The target is a putative pterin-4-alpha-carbinolamine dehydratase from Actinomycetes.

Target sequence: MALLLTGVEIDAALSDLGEWTGGPAGLSRVAELGTFPQAIGVVDRVAVVAEELDHHPDIDIRWRRLTFFCTTHSDGGVTALDLELASRIEAILREAFTKPAPRTVQ

Starting nanobody, numbered sequentially along its chain: EVQLVESGGGLVQPGRSLTLSCAASGFTSSIVLMGWYRQAPGKQRELVAAIWRDSGGYADSVKGRFTISRDNAKNSIYLQMNSLRPEDTALYYCAAHLHRYPSYYWGQGTQVTVSS

The predicted pose of the binder on its target:
Amino acid sequence: MALLLTGVEIDAALSDLGEWTGGPAGLSRVAELGTFPQAIGVVDRVAVVAEELDHHPDIDIRWRRLTFFCTTHSDGGVTALDLELASRIEAILREAFTKPAPRTVQ
Amino acid sequence: EVQLVESGGGLVQPGRSLTLSCAASGFTSSIVLMGWYRQAPGKQRELVAAIWRDSGGYADSVKGRFTISRDNAKNSIYLQMNSLRPEDTALYYCAAHLHRYPSYYWGQGTQVTVSS
């Protein structure tokens, strides 16, 4: 049985994961990508991370709008695995949002 | 295995400040979260502040007065306690949550006494 995190611990993590919301029941992130293929590309990258961690988010895909929800169902709340998963998802999203401008020579 | 050593406790007057330190050693790369708990006589142990990476979270009773911080080079966390009150009197414990470990590692505690 994994250690369930308290609101204090989750608040610490949400201070770093500023676009994430939630509490002891789960962590949520809504992201809107520029196109549907970009959104699916994010989902594919998240899938790879989830398999590496053996810990998977709920994913809602509405066109180019993604909602990720992270919780550990077997333990009934947020655990350290959910924080790690959320952090990895956020890194993927930040990369997708901050792609460099096209190079002028290309 | 992780070992946690607290320091910085003492007797202080109300309104004064203290800084607690907690040094971690051993398999510290597996630490996911660290925090400070406190236990007053006759009360249950309560989480006061926690830190994830460099971001802290606080119990309502200490928000605005206490600040948790981290020095990764020294594998240490700190609790800056300002505007201390008699109700902050407690044994303060450092705690660490390791990746894929179902419980906290605990230090031995450091006593903080706030009294006139």

All structures and binding outcomes here are computed predictions, not measurements.

## Variant 1

In the computational model, does changing binder tyrosine 58 to isoleucine tighten or loosen the complex?

Result: It loosens the modelled complex greatly. Tyr58, in CDR2, only grazes target Val8, yet the variant cannot be placed reliably. That contact does not explain the loss.

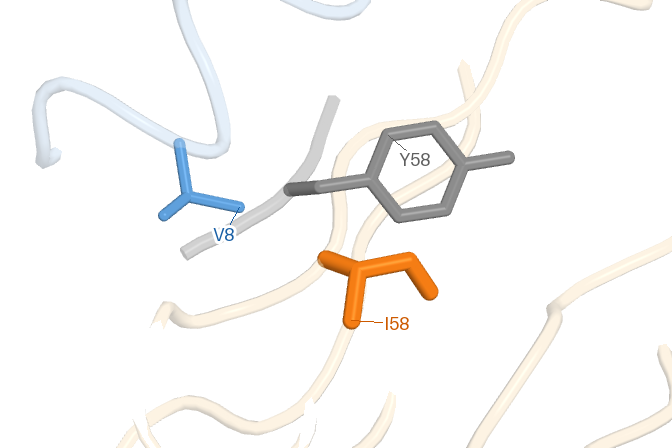
Tyrosine 58 (gray, old) to isoleucine (orange, new), beside Val8 (blue, target). Here and below, any dashes link polar atoms that lie close in one sampled model; some don't hold up in repeat predictions, and the text doesn't count them.

## Variant 2

Does changing binder arginine 53 to phenylalanine and alanine 59 to tyrosine give better predicted affinity than the best design so far?

Result: No, much poorer predicted affinity, with no dependable binding position. In CDR2, Arg53 forms a salt bridge with target Asp16 and a hydrogen bond to target Ser87, while Ala59 hardly meets target Val8. Losing arginine's bonds may be responsible, though neither edit is isolated.

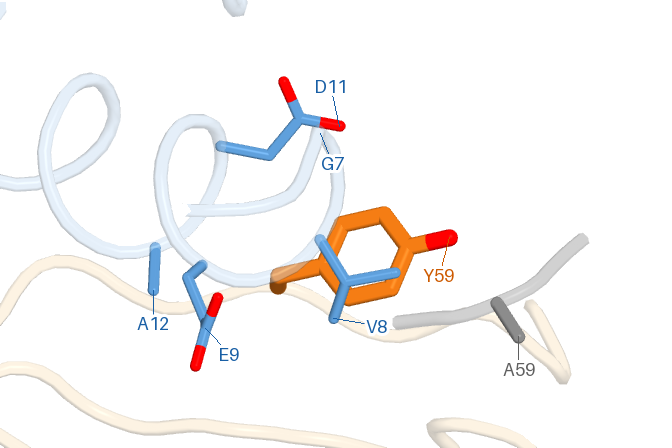
Alanine 59 to tyrosine, overlaid on the earlier pose near target Val8.

## Variant 3

Would you expect changing binder tyrosine 104 to arginine to loosen the hold on the target?

Result: No, the predicted hold tightens, and the edit is kept. This CDR3 position still rests against target Leu3, while its hydrogen bond to target Glu9 becomes a salt bridge, suggesting that charge pairing helps. Binder Leu47 also gains contact with target Thr6.

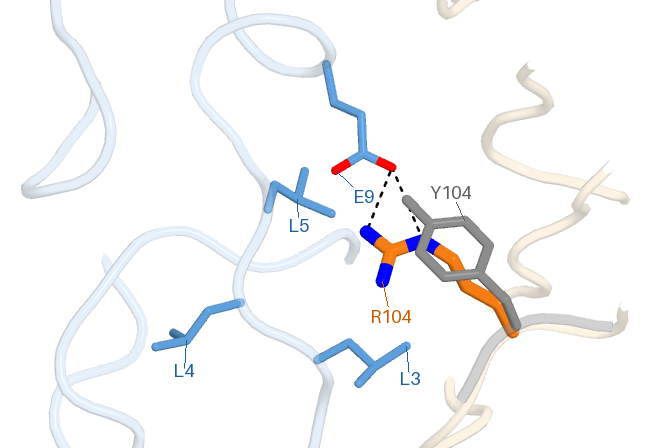
Tyrosine 104 to arginine, with target Leu3 and Glu9.

## Variant 4

Is changing binder leucine 33 to isoleucine and alanine 50 to arginine likely to hurt the interaction?

Result: Yes, it is predicted to hurt badly, leaving the binder's placement uncertain. Leu33 in CDR1 lies against target Leu5, Glu9 and Leu83, and Ala50 in CDR2 against target Val8 and Glu9. Different branching or arginine's bulk could disrupt this fit.

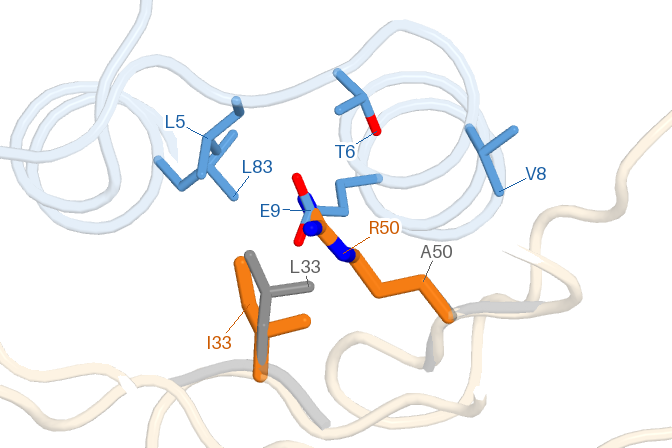
Leucine 33 to isoleucine and alanine 50 to arginine, overlaid on the earlier pose near target Glu9.

## Variant 5

What happens to target engagement on changing binder tryptophan 52 to phenylalanine and histidine 99 to leucine?

Result: Predicted engagement strengthens, and both edits are kept. In CDR2, the smaller ring retains target Ala12, Ala13, Asp16 and Leu83, and trades Ser87 for Leu17. In CDR3, Leu99 replaces a hydrogen bond to target Glu84 with packing against Glu84 and Leu81. Either new hydrophobic contact could help.

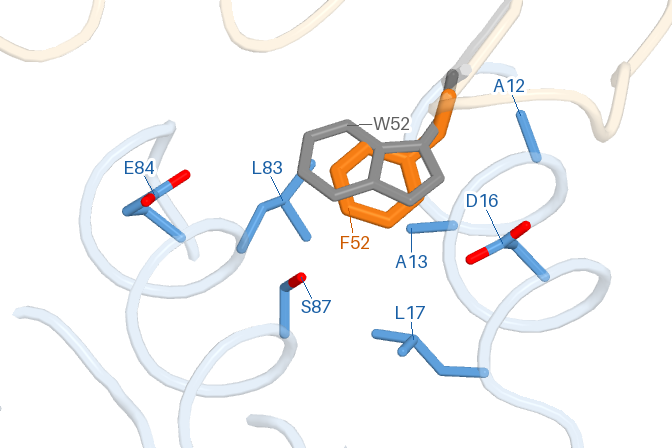
Tryptophan 52 to phenylalanine, with target Ala13, Leu17 and Leu83.

## Variant 6

In the model, does changing binder leucine 33 to arginine and leucine 99 to aspartate tighten or loosen the complex?

Result: The modelled complex loosens sharply, and no trustworthy arrangement emerges. Leu33 touches target Glu9, and Leu99 touches target Leu81 and Glu84. Arginine may crowd the first site, while aspartate may repel Glu84 at the second.

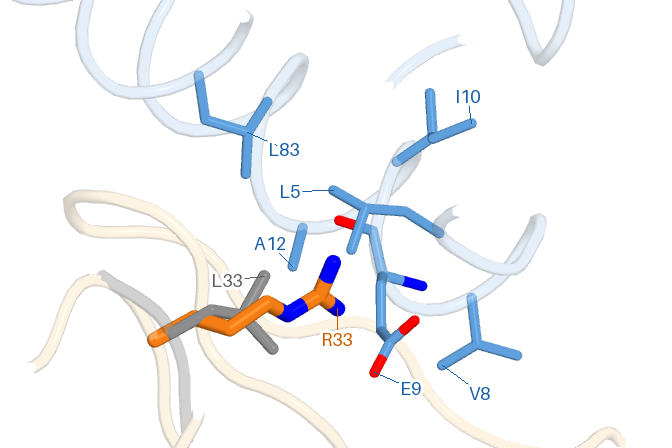
Leucine 33 to arginine, overlaid on the earlier pose near target Leu5 and Glu9.

## Variant 7

Does changing binder phenylalanine 52 to isoleucine give better predicted affinity than the best design so far?

Result: No, poorer predicted affinity. Isoleucine keeps target Ala12, Ala13 and Asp16 but loses Leu17 and Leu83. Being hydrophobic seems insufficient without the ring's reach.

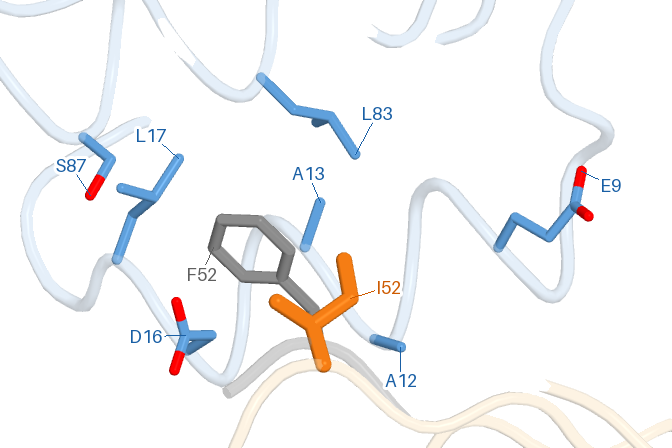
Phenylalanine 52 to isoleucine, with target Ala13, Leu17 and Leu83.

## Variant 8

Would you expect changing binder phenylalanine 52 to arginine to loosen the hold?

Result: Yes, the predicted hold loosens. Arg52 gains a salt bridge to target Asp16 and a hydrogen bond to target Ser87, but loses target Ala12 and Leu83. Binder Arg53 gives up its own bridge, and binder Asp54 approaches the like-charged Asp16. The new charge apparently displaces an existing pairing while sacrificing packing.

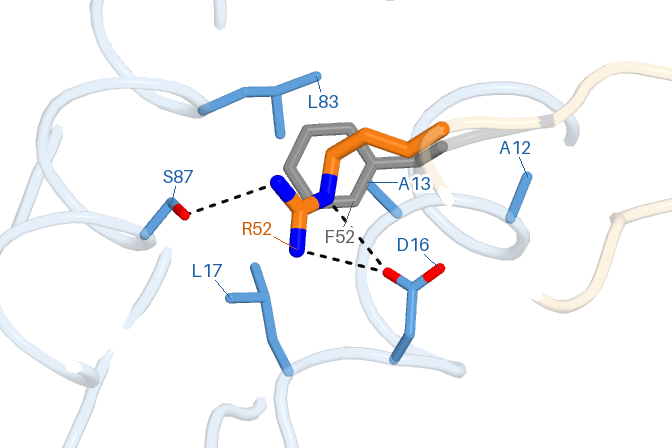
Phenylalanine 52 to arginine, with target Asp16 and Ser87.

## Variant 9

Is changing binder histidine 97 to leucine and tyrosine 101 to alanine likely to hurt the interaction?

Result: No, it is predicted to help, and both CDR3 edits are kept. His97 touches target Leu5 and hydrogen-bonds to target Glu9, whereas Leu97 rests on target Ala80. Binder Leu33 regains target Leu5 and Leu83. Position 101 makes no lasting contact either way. Better hydrophobic packing is plausible, but neither edit can be credited alone.

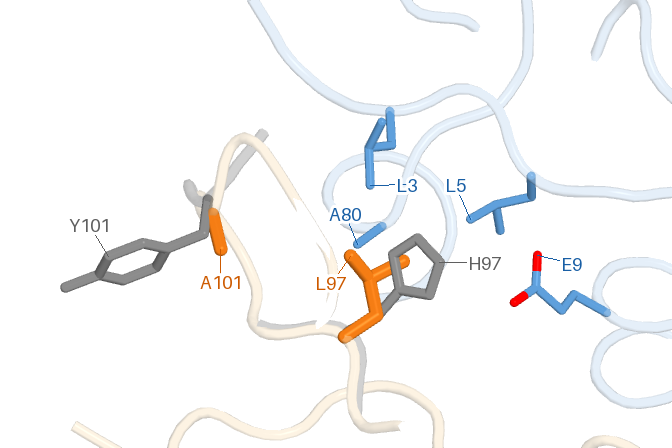
Histidine 97 to leucine and tyrosine 101 to alanine, with target Leu5, Glu9 and Ala80.

## Variant 10

What happens to engagement on changing binder phenylalanine 52 to leucine and proline 102 to arginine?

Result: Predicted engagement weakens. Leu52 keeps target Asp16 and Leu17 and adds a backbone hydrogen bond to Asp16, but loses target Ala12, Ala13 and Leu83. Position 102 in CDR3 only brushes target Met1 and Leu3 either way, so the missing ring is the likelier cause.

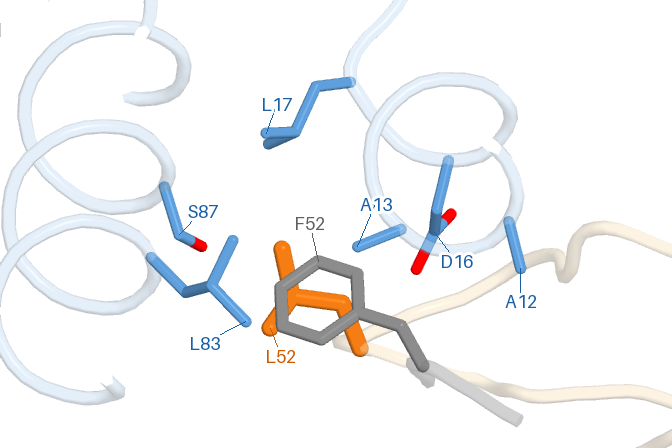
Phenylalanine 52 to leucine, with target Asp16, Leu17 and Leu83.

## Variant 11

In the model, does changing binder serine 55 to arginine and arginine 100 to phenylalanine tighten or loosen the complex?

Result: It loosens the modelled complex. Position 55 in CDR2 stays against target Ser15 and Asp16 but loses its hydrogen bond to Asp16. Position 100 in CDR3 keeps target Leu81 but loses its hydrogen bond to the backbone of target Leu53. Either loss could matter.

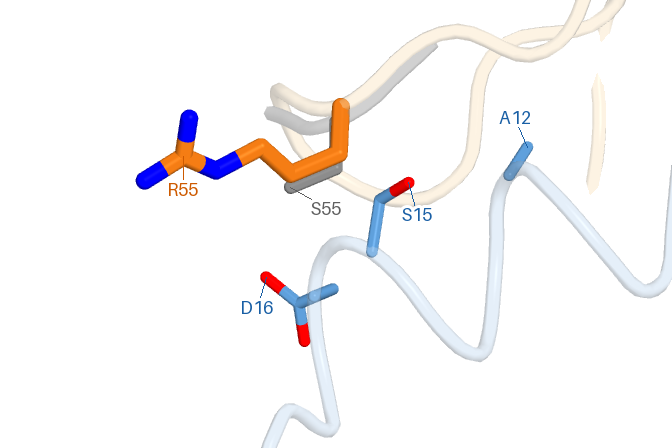
Serine 55 to arginine, with target Ser15 and Asp16.

## Variant 12

Does changing binder glycine 57 to serine give better predicted affinity than the best design so far?

Result: No, predicted affinity is about equal, so glycine stays. This CDR2 position goes from skimming target Val8 and Ala12 to packing against both and Asp11. Elsewhere, binder Tyr37 gains a hydrogen bond to target Glu9, and binder Arg100 loses target Leu81. The changes may offset each other.

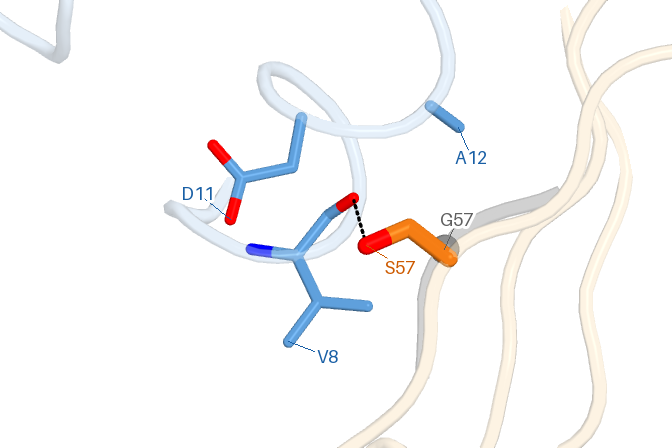
Glycine 57 to serine, with target Val8, Asp11 and Ala12.

## Variant 13

Would you expect changing binder alanine 59 to leucine to loosen the hold?

Result: No, the predicted hold is about unchanged, and alanine stays. Both side chains scarcely reach target Val8, suggesting a peripheral position.

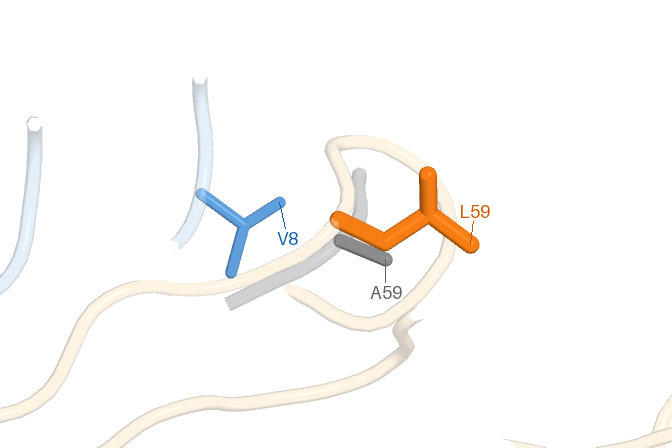
Alanine 59 to leucine, with target Val8.

## Variant 14

Is changing binder glycine 56 to leucine and arginine 100 to phenylalanine likely to hurt the interaction?

Result: Yes, the predicted harm is large. Phe100 again lacks the hydrogen bond to the backbone of target Leu53, and binder Leu33 loses target Leu5 and Leu83. Position 56 has only glancing contacts before and after, though glycine may help shape CDR2. The two effects cannot be separated.

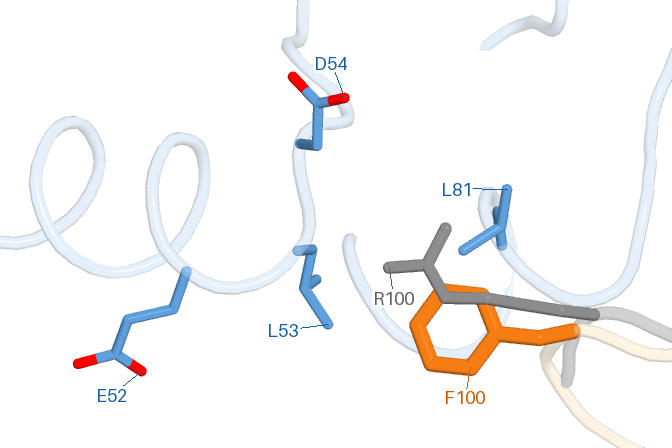
Arginine 100 to phenylalanine, with target Leu53 and Leu81.

## Variant 15

What happens to engagement on changing binder phenylalanine 52 to isoleucine and serine 103 to valine?

Result: Predicted engagement is much weaker. Ile52 again misses target Leu17 and Leu83, while position 103 in CDR3 only grazes target Leu3 either way. The contacts do not clearly explain the steeper drop than in variant 7, which starts from a different design.

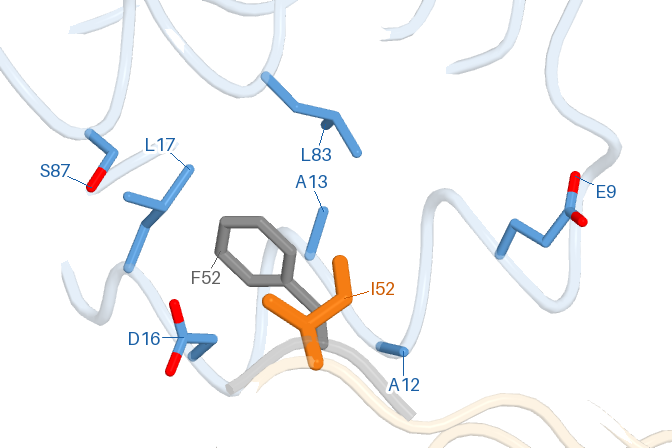
Phenylalanine 52 to isoleucine, with target Leu17 and Leu83.

## Variant 16

In the model, does changing binder phenylalanine 52 to alanine and glycine 57 to alanine tighten or loosen the complex?

Result: It loosens the modelled complex greatly. Of the ring's contacts, Ala52 keeps only target Ala13, and binder Arg53 loses its salt bridge to target Asp16 and hydrogen bond to target Ser87. New packing by Ala57 against target Val8, Asp11 and Ala12 apparently cannot compensate.

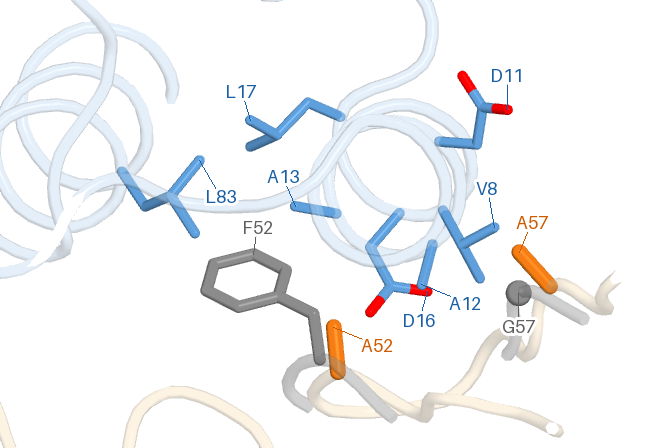
Phenylalanine 52 to alanine and glycine 57 to alanine, with target Val8, Ala13 and Asp16.

## What the target wants

The best design is variant 9, predicted to bind far better than the start. It carries tryptophan 52 to phenylalanine, histidine 97 to leucine, histidine 99 to leucine, tyrosine 101 to alanine and tyrosine 104 to arginine.

Final sequence: EVQLVESGGGLVQPGRSLTLSCAASGFTSSIVLMGWYRQAPGKQRELVAAIFRDSGGYADSVKGRFTISRDNAKNSIYLQMNSLRPEDTALYYCAALLLRAPSRYWGQGTQVTVSS

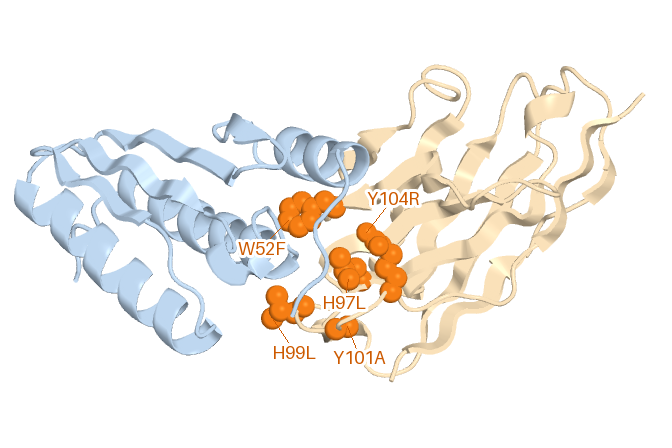
The final complex, with the target pale blue, the binder pale orange and the changed side chains as orange spheres.

The predictions favor hydrophobic packing on the target's helices. Binder Phe52 spans target Ala12, Ala13, Leu17 and Leu83, and every variant replacing it with a nonaromatic residue fares worse. Binder Leu33, Leu97 and Leu99 cover target Leu83, Ala80 and Leu81 respectively, though these positions are only tested in paired edits.

They also favor well-placed polar partners: binder Arg53 for target Asp16, binder Arg104 for target Glu9, and probably the hydrogen bonds of binder Ser55 and Arg100. They argue against replacing binder Tyr58 with isoleucine and, less certainly, against charges at binder positions 33 and 99 or bulk at 50 and 56. Serine at 57 and leucine at 59 bring no predicted gain.